Antibody recognition of a loop-rich surface on an FHA domain

The surface covered by this antibody Fv is a cluster of loops, edged by short stretches of strand, on an FHA domain-containing protein from Pseudomonadota. It is largely polar, with aspartates, histidines and basic residues surrounding a proline. All structures and binding outcomes described here are computed predictions, and none comes from an experiment.

Target sequence: MAILAQLVDDVVVSKFDLKPGQLTIGRHPDNDVMIDDISVSGHHAVIEVVSSKYLDGALEFFIVDKGSKNGTFINEQSVNERERLVDGDVVRLAWNKFKLIDDGGNQLASTAHVLQ

Starting antibody: VH: QVQLVQSGAEVKKPGASVKVSCKASGYTSTYSTDNWVRQAPGQGLEWMGWINAELGKADYAQKVQGRVTMTADTSTSTAYMDLRSLRSDDTAVYYCARTDWDDDTYLMDVWGQGTTVTVSS VL: DIVMTQTPLSLSVTPGQPASISCKSSQSLKRPSGFTYLYWYLQKPGQPPQLLIYEISKRFSGVPDRFSGSGSGTDFTLKISRVEAEDVGIYYCMQIQNRKRTFGQGTKVEIK

Predicted starting complex, target first:
């Protein structure tokens, strides 16, 4: 199970399912994830979700900046064009933060993380 | 200046399918969508769905879900609406209309001339 | 799906007199940012629809200032301050939410 969790003050306020294909993010009302913020571009970014060649049932994630005005960031590092996303990455579109959560491929790792 | 030119009128029998084309001329944004809107005789406007050619994404109105496929060919700047399993109540004028995703106004301001589809036995 | 309800469905107006068309949505269209994707269209006889108003009250390029839009939330109004012969046609409100568009049923405006 993979989701994109929207954060406000580090609290999850919305969740969006990540299924194979493309998830569009931006201010335009036709995006899959619409961000109601003037600092966000109409067609700001796309998350690509790809079935893994190497692990049955696993997903791989990429974020593509679509020429956004105020930028796309992974863990506060600027995305130029296309970058890989992994579980726990914080994605910021302008001032709007999201967290990638992929616990479907990380069930065992999640158990170990919690015991720490 | 963008203009949308649609294919000509069609007469079909129930159970057939129809494919209407919508060709854009003039400058067009890579990140625009073509909406399809129909109007049965004497009736109001009914939105059917949209297609974004660059992303290969479409979204359909529930009423026509499963019977419609919207596609686009970026090399010819042409969008298509394919409606299958036609019924007499699919008789309508079919319009295409364009929305620019790069524009902060989100307007459906450019419309084709309309294509009359008649479904009769 | 959001339902858009227009009243009246038909309106007969003496030339030079005002007209007012109501559009109500089944759910609030107000966004937290204050934006509302609410549009007005005119379809003149034998023509495709043409855009008049966007974002509740903003006139599209070339639209005369006798057309004005207002409202918020669920209630919207299009006013024509002085109806002219060229204003004859069917007026539609339209909204965008969740990637879907919904038109009202239309209001036919005629000159008596």
């Amino acid at each position: 199970m993979a989701i994109l969790a929207q954060l406000v003050d580090d609290v999850v306020v919305s969740k969006f399912d990540l299924k194979p294909g493309q998830l569009t993010i931006g201010r335009h009302p036709d995006n899959d994830v619409m961000i109601d913020d003037i600092s966000v571009s109409g067609h700001h970014a796309v998350i690509e979700v790809v079935s893994s060649k190497y692990l049955d049932g696993a997903l791989e994630f990429f974020i593509v900046d679509k020429g956004s005005k105020n930028g796309t960031f992974i863990n506060e590092q600027s995305v130029n064009e296309r970058e890989r996303l992994v579980d726990g990455d914080v994605v910021r579109l302008a001032w709007n933060k999201f967290k990638l959560i992929d616990d479907g491929g990380n069930q065992l790792a999640s158990t170990a993380h919690v015991l720490q | 200046q963008v203009q949308l030119v649609q294919s000509g009128a069609e007469v079909k029998k129930p159970g057939a399918s129809v494919k209407v084309s919508c060709k854009a001329s003039g400058y067009t944004s890579t990140y625009s969508t073509d909406n399809w809107v129909r109007q049965a005789p004497g009736q109001g406007l009914e939105w059917m769905g949209w297609i974004n050619a660059e992303l290969g994404k479409a979204d359909y109105a529930q009423k026509v879900q499963g019977r419609v496929t919207m596609t686009a060919d970026t090399s010819t700047s042409t969008a298509y609406m394919d409606l299958r399993s036609l019924r007499s109540d699919d008789t309508a004028v079919y319009y295409c209309a364009r929305t620019d995703w790069d524009d902060d106004t989100y307007l459906m301001d450019v419309w084709g001339q309309g294509t009359t589809v008649t479904v009769s036995s | 799906d959001i339902v858009m309800t227009q009243t009246p469905l038909s309106l007969s107006v003496t030339p030079g007199q005002p007209a007012s068309i109501s559009c109500k949505s089944s759910q609030s269209l107000k966004r937290p940012s204050g934006f509302t994707y609410l549009y007005w269209y005119l379809q003149k006889p034998g023509q495709p629809p043409q855009l008049l108003i966007y974002e509740i009250s903003k006139r599209f390029s070339g639209v005369p200032d006798r057309f004005s839009g207002s409202g918020s939330g669920t209630d919207f109004t299009l006013k024509i301050s002085r109806v002219e012969a060229e204003d004859v046609g069917i007026y539609y409100c339209m909204q965008i939410q969740n990637r879907k568009r919904t038109f009202g049923q239309g209001t036919k405006v005629e000159i008596k």

Antibody residues carry the prefix H: or L: for the heavy or light chain, and target residues carry none. Numbering is sequential along each chain and follows no antibody scheme.

In the starting model, CDR-H3 and CDR-L3 converge on the target loop running from Arg27 to Asp32. On one flank, CDR-H1 and CDR-H2 reach Gln22, Thr24, His43 and Lys66; on the other, CDR-L1 covers Met34, Asp36 and Ile38. Each step applies one or more swaps to the parent, meaning the best design up to that point.

1. Engagement of the target by the H:Y31E + L:F35L + L:I96W variant is predicted to wane sharply. In the parent, H:Tyr31 lies against His43 and hydrogen-bonds to Lys66, L:Phe35 touches Ile38, and L:Ile96 rests on Pro29. The variant cannot be placed reliably, so its contacts are unknown. Lost aromatic surface on the flanks and crowding at Pro29 are both plausible causes. The parent is retained.

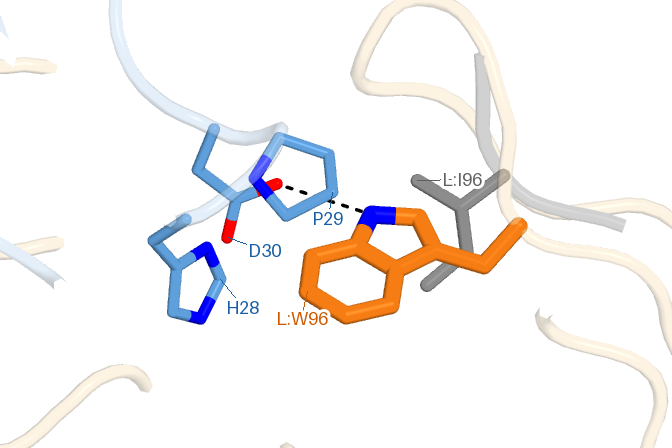
The L:I96W swap beside His28, Pro29 and Asp30, with the old side chain in gray, the new one in orange and target residues in blue. In every panel, a dashed line is a polar contact in that particular model; the description keeps to bonds found in a majority of the models.

2. With H:Y106Q + L:S33H + L:R101Y in place, predicted binding is far weaker than for the parent, and the swaps are dropped. H:Tyr106 originally spans Arg27, His28 and Pro29 and hydrogen-bonds to Arg27, while L:Ser33 hydrogen-bonds to Asp36 and L:Arg101 forms a salt bridge with Asp30. No dependable model of the new complex emerges, and the loss cannot be assigned to any one position.

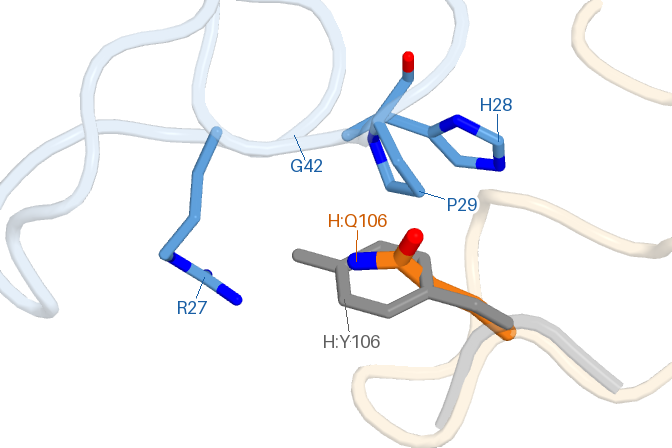
The H:Y106Q swap, overlaid on the parent's pose, with Arg27, His28, Pro29 and Gly42.

3. Following L:R101N, predicted binding is reduced, so the arginine stays. Asparagine is shorter and neutral, and cannot reproduce the salt bridge to Asp30. Although the variant's placement is uncertain, the swap is made alone, which suggests that a positive charge reaching this aspartate is valuable.

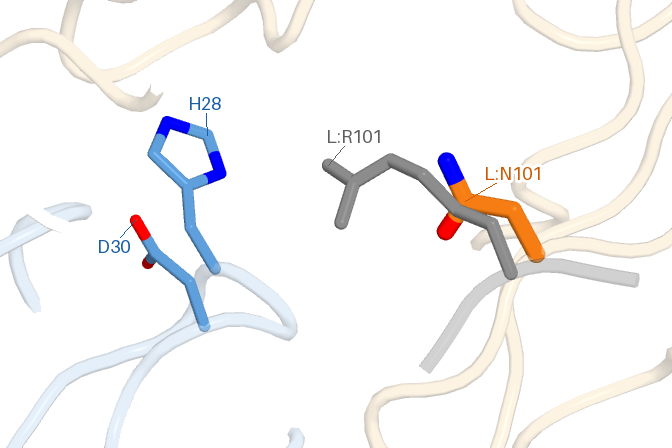
The L:R101N swap near His28 and Asp30.

4. Engagement by the L:Y37F variant is predicted to persist essentially unchanged. Phenylalanine sits against Pro29 and Met34 as the tyrosine does, implying that the ring matters more than its hydroxyl. Elsewhere, L:Phe35 gains contact with Asp36 and H:Tyr106 loses its hydrogen bond to Arg27. The swap is not carried forward.

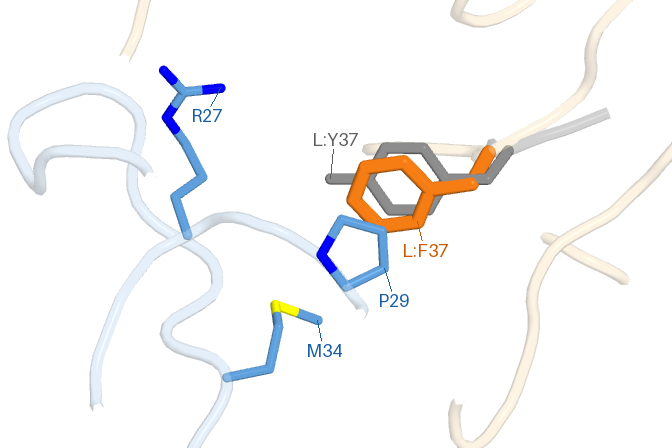
The L:Y37F swap with Arg27, Pro29 and Met34.

5. With L:R31G + L:S33G + L:Y37N in place, binding is expected to be much weaker than for the parent, which is kept. The swaps strip CDR-L1 of an arginine that touches Met34 and pairs with Asp36, a serine that hydrogen-bonds to Asp36, and the ring covering Pro29 and Met34. The variant has no well-defined position on the target. Besides removing side chains, the glycines may make the loop too flexible.

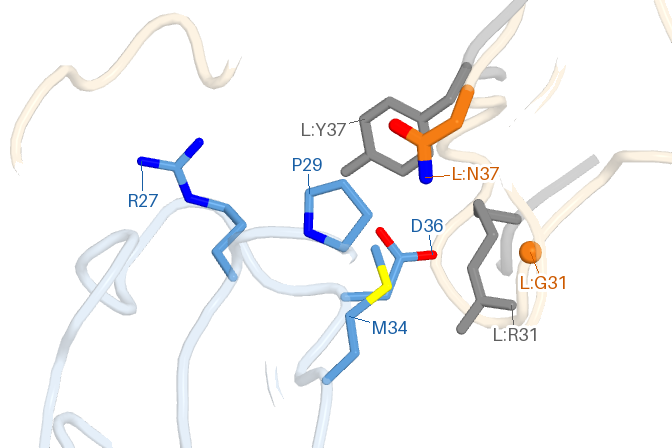
The L:Y37N and L:R31G swaps with Arg27, Pro29, Met34 and Asp36.

6. Following H:K57L + H:T99N + H:W101H, computed binding is greatly reduced, and the parent stands. H:Lys57 normally hydrogen-bonds to the Gln22 backbone and pairs with Asp32, neither of which a leucine side chain can do. H:Trp101 lies across His28, Asp30 and His43 with a broader ring than histidine offers, whereas H:Thr99 only grazes His28. The lysine and tryptophan are thus the likelier losses, though no trustworthy structure confirms this.

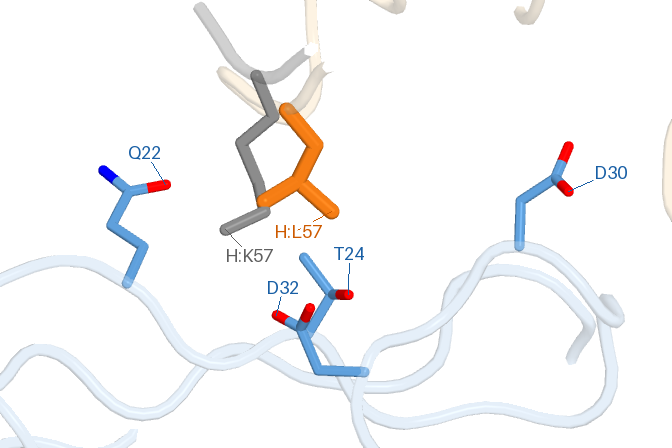
The H:K57L swap, overlaid on the parent's pose, with Gln22, Thr24, Asp30 and Asp32.

7. Engagement by the H:L55H + L:R31L + L:R99N variant is predicted to wane, and it is set aside. In the parent, H:Leu55 touches His43, while L:Arg31 and L:Arg99 form salt bridges with Asp36 and Asp32, respectively. Withdrawing both positive charges from an acidic surface may be costly, but the new geometry is too uncertain to show it.

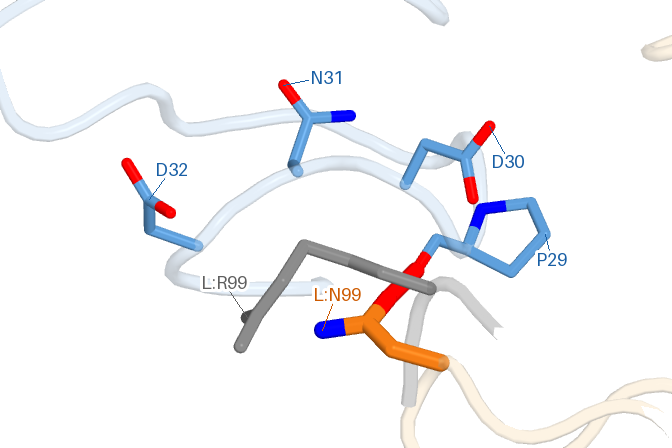
The L:R99N swap beside Pro29, Asp30, Asn31 and Asp32.

8. With H:D104W + H:Y106H + L:I96W in place, modelled binding is far weaker than for the parent, and none of the swaps is kept. The replaced residues all face the central loop: H:Asp104 pairs with Arg27, H:Tyr106 extends from Arg27 to Pro29, and L:Ile96 meets Pro29. The complex is not reliably defined. L:I96W also appears in step 1, hinting that space near Pro29 is limited, although it is not tested alone.

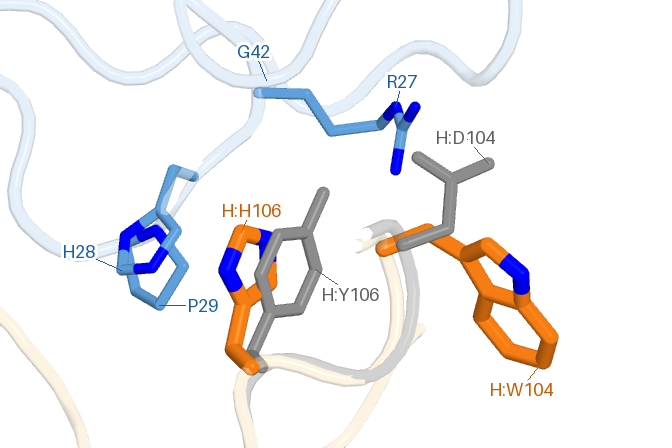
The H:Y106H and H:D104W swaps, overlaid on the parent's pose, with Arg27, His28 and Pro29.

9. Following L:R99Q, predicted binding is about the same. Glutamine gives up the salt bridge to Asp32 but hydrogen-bonds to the backbone of Asp30 and Asn31. Meanwhile, H:Tyr106 trades its hydrogen bond to Arg27 for one to Asp30, and H:Trp101 loses contact with His28. The new polar interactions appear to offset the losses, so charge at this position seems dispensable. The parent keeps its arginine.

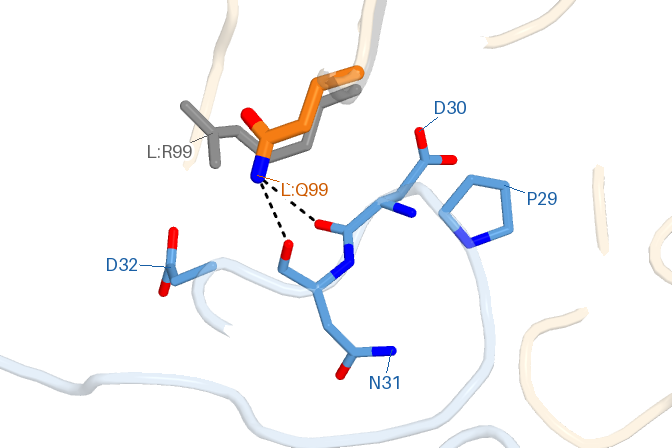
The L:R99Q swap beside Pro29, Asp30, Asn31 and Asp32.

10. Engagement by the H:L55W + H:D104Q + L:R99N variant is predicted to fall steeply, leaving the parent in place. The swaps put a bulky ring where leucine meets His43 and neutralize the side chains paired with Arg27 and Asp32. Asparagine may be too short to compensate as glutamine does, but without a credible placement the causes cannot be separated.

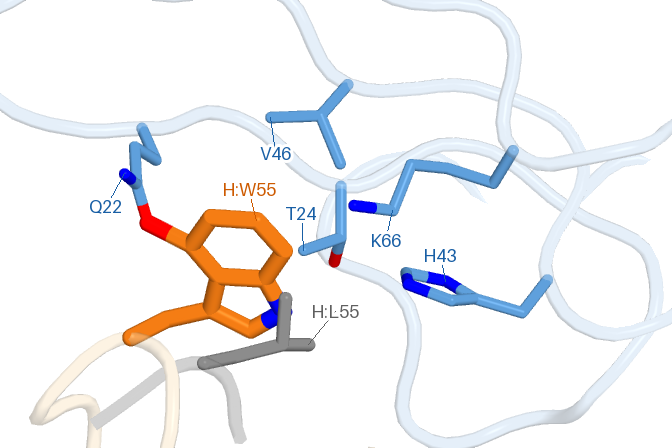
The H:L55W swap with Gln22, Thr24, His43, Val46 and Lys66.

11. With H:L55T in place, predicted binding is stronger than for the parent. Whereas leucine leans on His43, threonine contacts Gln22, and nearby H:Lys57 now packs against its salt-bridge partner Asp32. A smaller, more polar residue may let CDR-H2 settle better against the target strand. This variant becomes the parent.

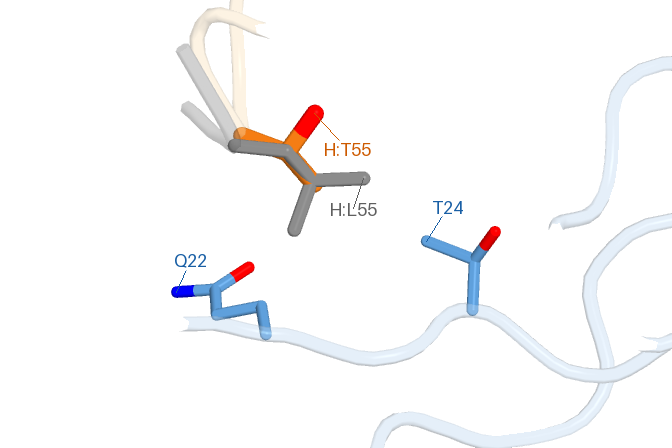
The H:L55T swap near Gln22 and Thr24, with the earlier antibody overlaid on the new pose.

12. Following H:E54Y + L:S33R + L:F35N, computed binding is greatly reduced, and the swaps are discarded. In the parent, H:Glu54 pairs with Lys66, L:Ser33 hydrogen-bonds to Asp36 through backbone and side chain, and L:Phe35 lies against Arg27 and Ile38. The variant's orientation is unresolved. Arginine complements Asp36 in charge, yet it may fit poorly in the serine's place, or any benefit may be outweighed by the other swaps.

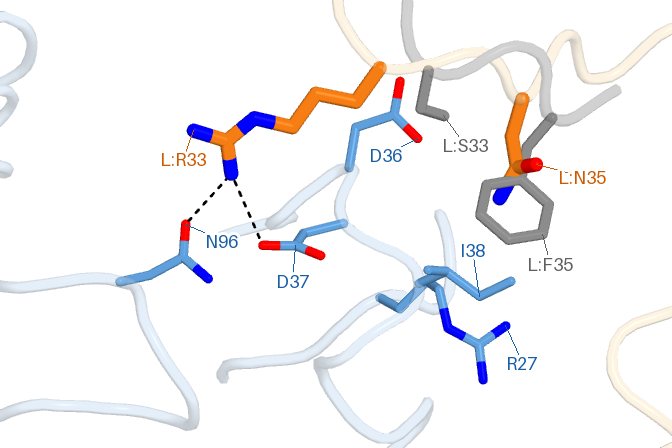
The L:S33R and L:F35N swaps with Arg27, Asp36, Asp37 and Ile38.

13. Engagement by the H:W101Y + L:L29I + L:F35Y variant is predicted to weaken, so the parent is unchanged. H:Trp101 reaches His28, Gly42 and His43 in this parent, whereas tyrosine retains only His43. L:Tyr35 does not maintain the phenylalanine's contacts with Arg27 and Ile38, and neither L:Leu29 nor L:Ile29 consistently touches the target. Diminished aromatic packing is a reasonable explanation.

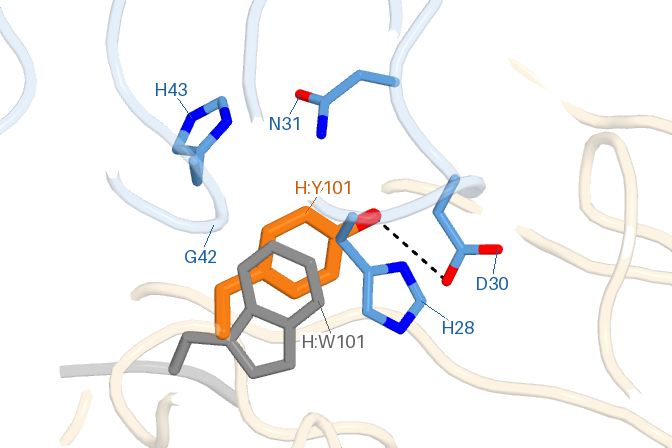
The H:W101Y swap with His28, Asp30, Gly42 and His43.

14. With H:W101M + L:F35Y + L:R99Y in place, binding is expected to be far weaker than for the parent, which again stands. A flexible methionine replaces the indole lying against His28, Gly42 and His43, the ring beside Arg27 and Ile38 gains a hydroxyl, and the arginine paired with Asp32 is removed. The new contacts cannot be established. As in steps 6 and 13, a decline accompanies loss of H:Trp101, though always alongside other swaps.

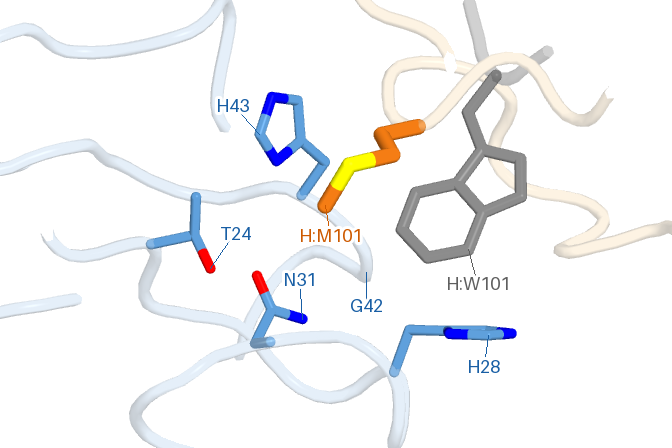
The H:W101M swap, overlaid on the parent's pose, with His28, Asn31, Gly42 and His43.

15. Following H:T55Y, predicted binding is enhanced, and the tyrosine is carried forward. Threonine contacts only Gln22, while tyrosine spreads over Gln22, Thr24, His43 and Val46 and hydrogen-bonds to His43. Elsewhere, H:Tyr106 gains packing against Pro29, and L:Tyr37 loses a hydrogen bond to the Arg27 backbone. The ring probably covers a patch that leucine and threonine reach only in part. Histidine and tryptophan were tried here only with other swaps, so steps 7 and 10 say little about rings at this position.

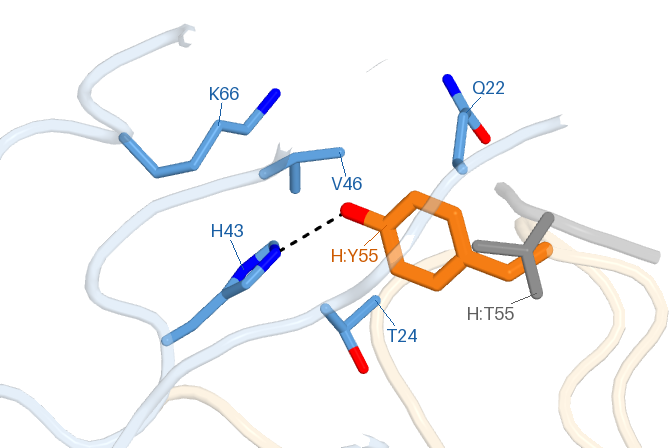
The H:T55Y swap with Gln22, Thr24, His43, Val46 and Lys66.

16. Engagement by the H:Y106I + L:R31L + L:R99K variant is predicted to intensify, making it the new parent. H:Ile106 stays on His28 and Pro29 but gives up the tyrosine's interactions with Arg27. L:Leu31 preserves packing against Met34 and Asp36 without the salt bridge, and L:Lys99, like the arginine, touches Asp30 and pairs with Asp32. L:Phe35 also loses Ile38, so the contacts do not explain the gain. L:R31L appears in step 7 as well, showing that one swap can belong to both favorable and unfavorable combinations.

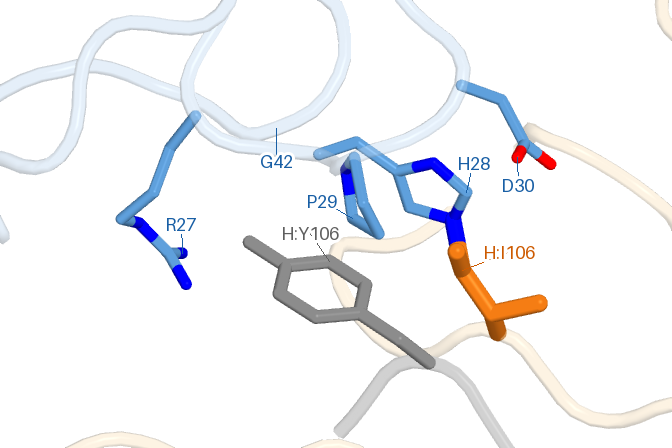
The H:Y106I swap with Arg27, His28, Pro29 and Asp30.

17. With H:T99S + L:P32K + L:F35Y in place, modelled binding is stronger than for the parent, and all three swaps are kept. L:Pro32 only brushes Asp36, whereas L:Lys32 packs against it and adds a backbone hydrogen bond, plausibly through the amide hydrogen that proline lacks. L:Tyr35 meets Arg27 and Ile38, where the parent's phenylalanine has no stable contact. Neither H:Thr99 nor H:Ser99 steadily touches the target. Elsewhere, the H:Asp102 backbone hydrogen-bonds to His28, H:Ile106 reaches Asp30 and L:Ser33 reaches Asp37, while H:Lys57 loses packing against Asp32. No single swap can be credited, and steps 13 and 14 suggest that the value of L:F35Y depends on its context.

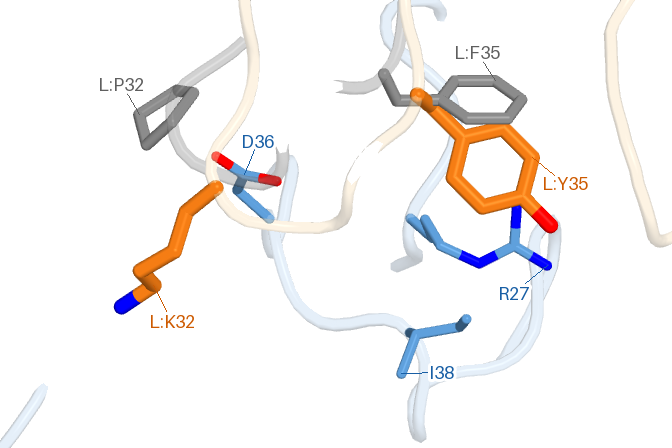
The L:F35Y and L:P32K swaps with Arg27, Asp36 and Ile38.

The design from step 17 is the best overall and is predicted to bind far better than the starting antibody. It differs from the start by H:L55Y + H:T99S + H:Y106I + L:R31L + L:P32K + L:F35Y + L:R99K.

Final antibody: VH: QVQLVQSGAEVKKPGASVKVSCKASGYTSTYSTDNWVRQAPGQGLEWMGWINAEYGKADYAQKVQGRVTMTADTSTSTAYMDLRSLRSDDTAVYYCARSDWDDDTILMDVWGQGTTVTVSS VL: DIVMTQTPLSLSVTPGQPASISCKSSQSLKLKSGYTYLYWYLQKPGQPPQLLIYEISKRFSGVPDRFSGSGSGTDFTLKISRVEAEDVGIYYCMQIQNKKRTFGQGTKVEIK

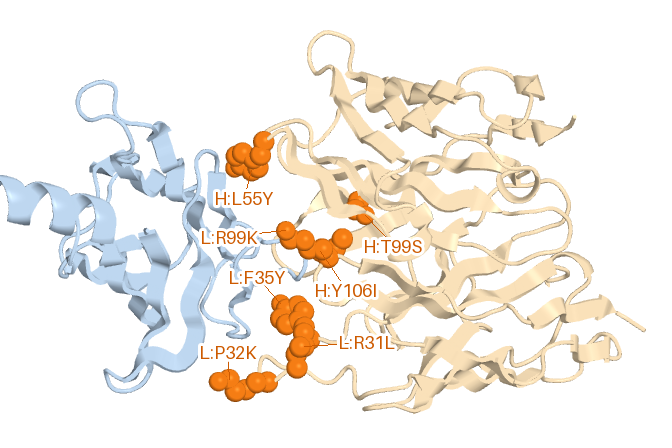
The whole final complex, with the target in pale blue, the antibody in pale orange and side chains that differ from the start as orange spheres.

At the central loop, the predictions favor nonpolar packing bordered by complementary charges. H:Ile106, L:Ile96 and the ring of L:Tyr37 surround Pro29, and phenylalanine serves about equally well in the last position. L:Arg101 pairs with Asp30, the charge pairing best supported by a single swap, while H:Lys57 and L:Lys99 pair with Asp32. The target's basic residues meet acidic partners, with H:Glu54 at Lys66 and H:Asp103 at Arg27 and Lys69.

On the heavy-chain flank, the models favor broad aromatic side chains: H:Tyr55 over Gln22, Thr24 and Val46, with H:Trp101 and H:Tyr31 against His43. On the light-chain flank, they favor hydrogen bonds to Asp36 from the L:Lys32 backbone and the small L:Ser33, supported by L:Leu31 on Met34 and L:Tyr35 on Arg27 and Ile38. They argue against removing the charge that faces Asp30. Less certainly, because the evidence comes from combined swaps, they also discourage shrinking H:Trp101, putting tryptophan in place of L:Ile96, replacing L:Ser33, and removing several salt bridges at once.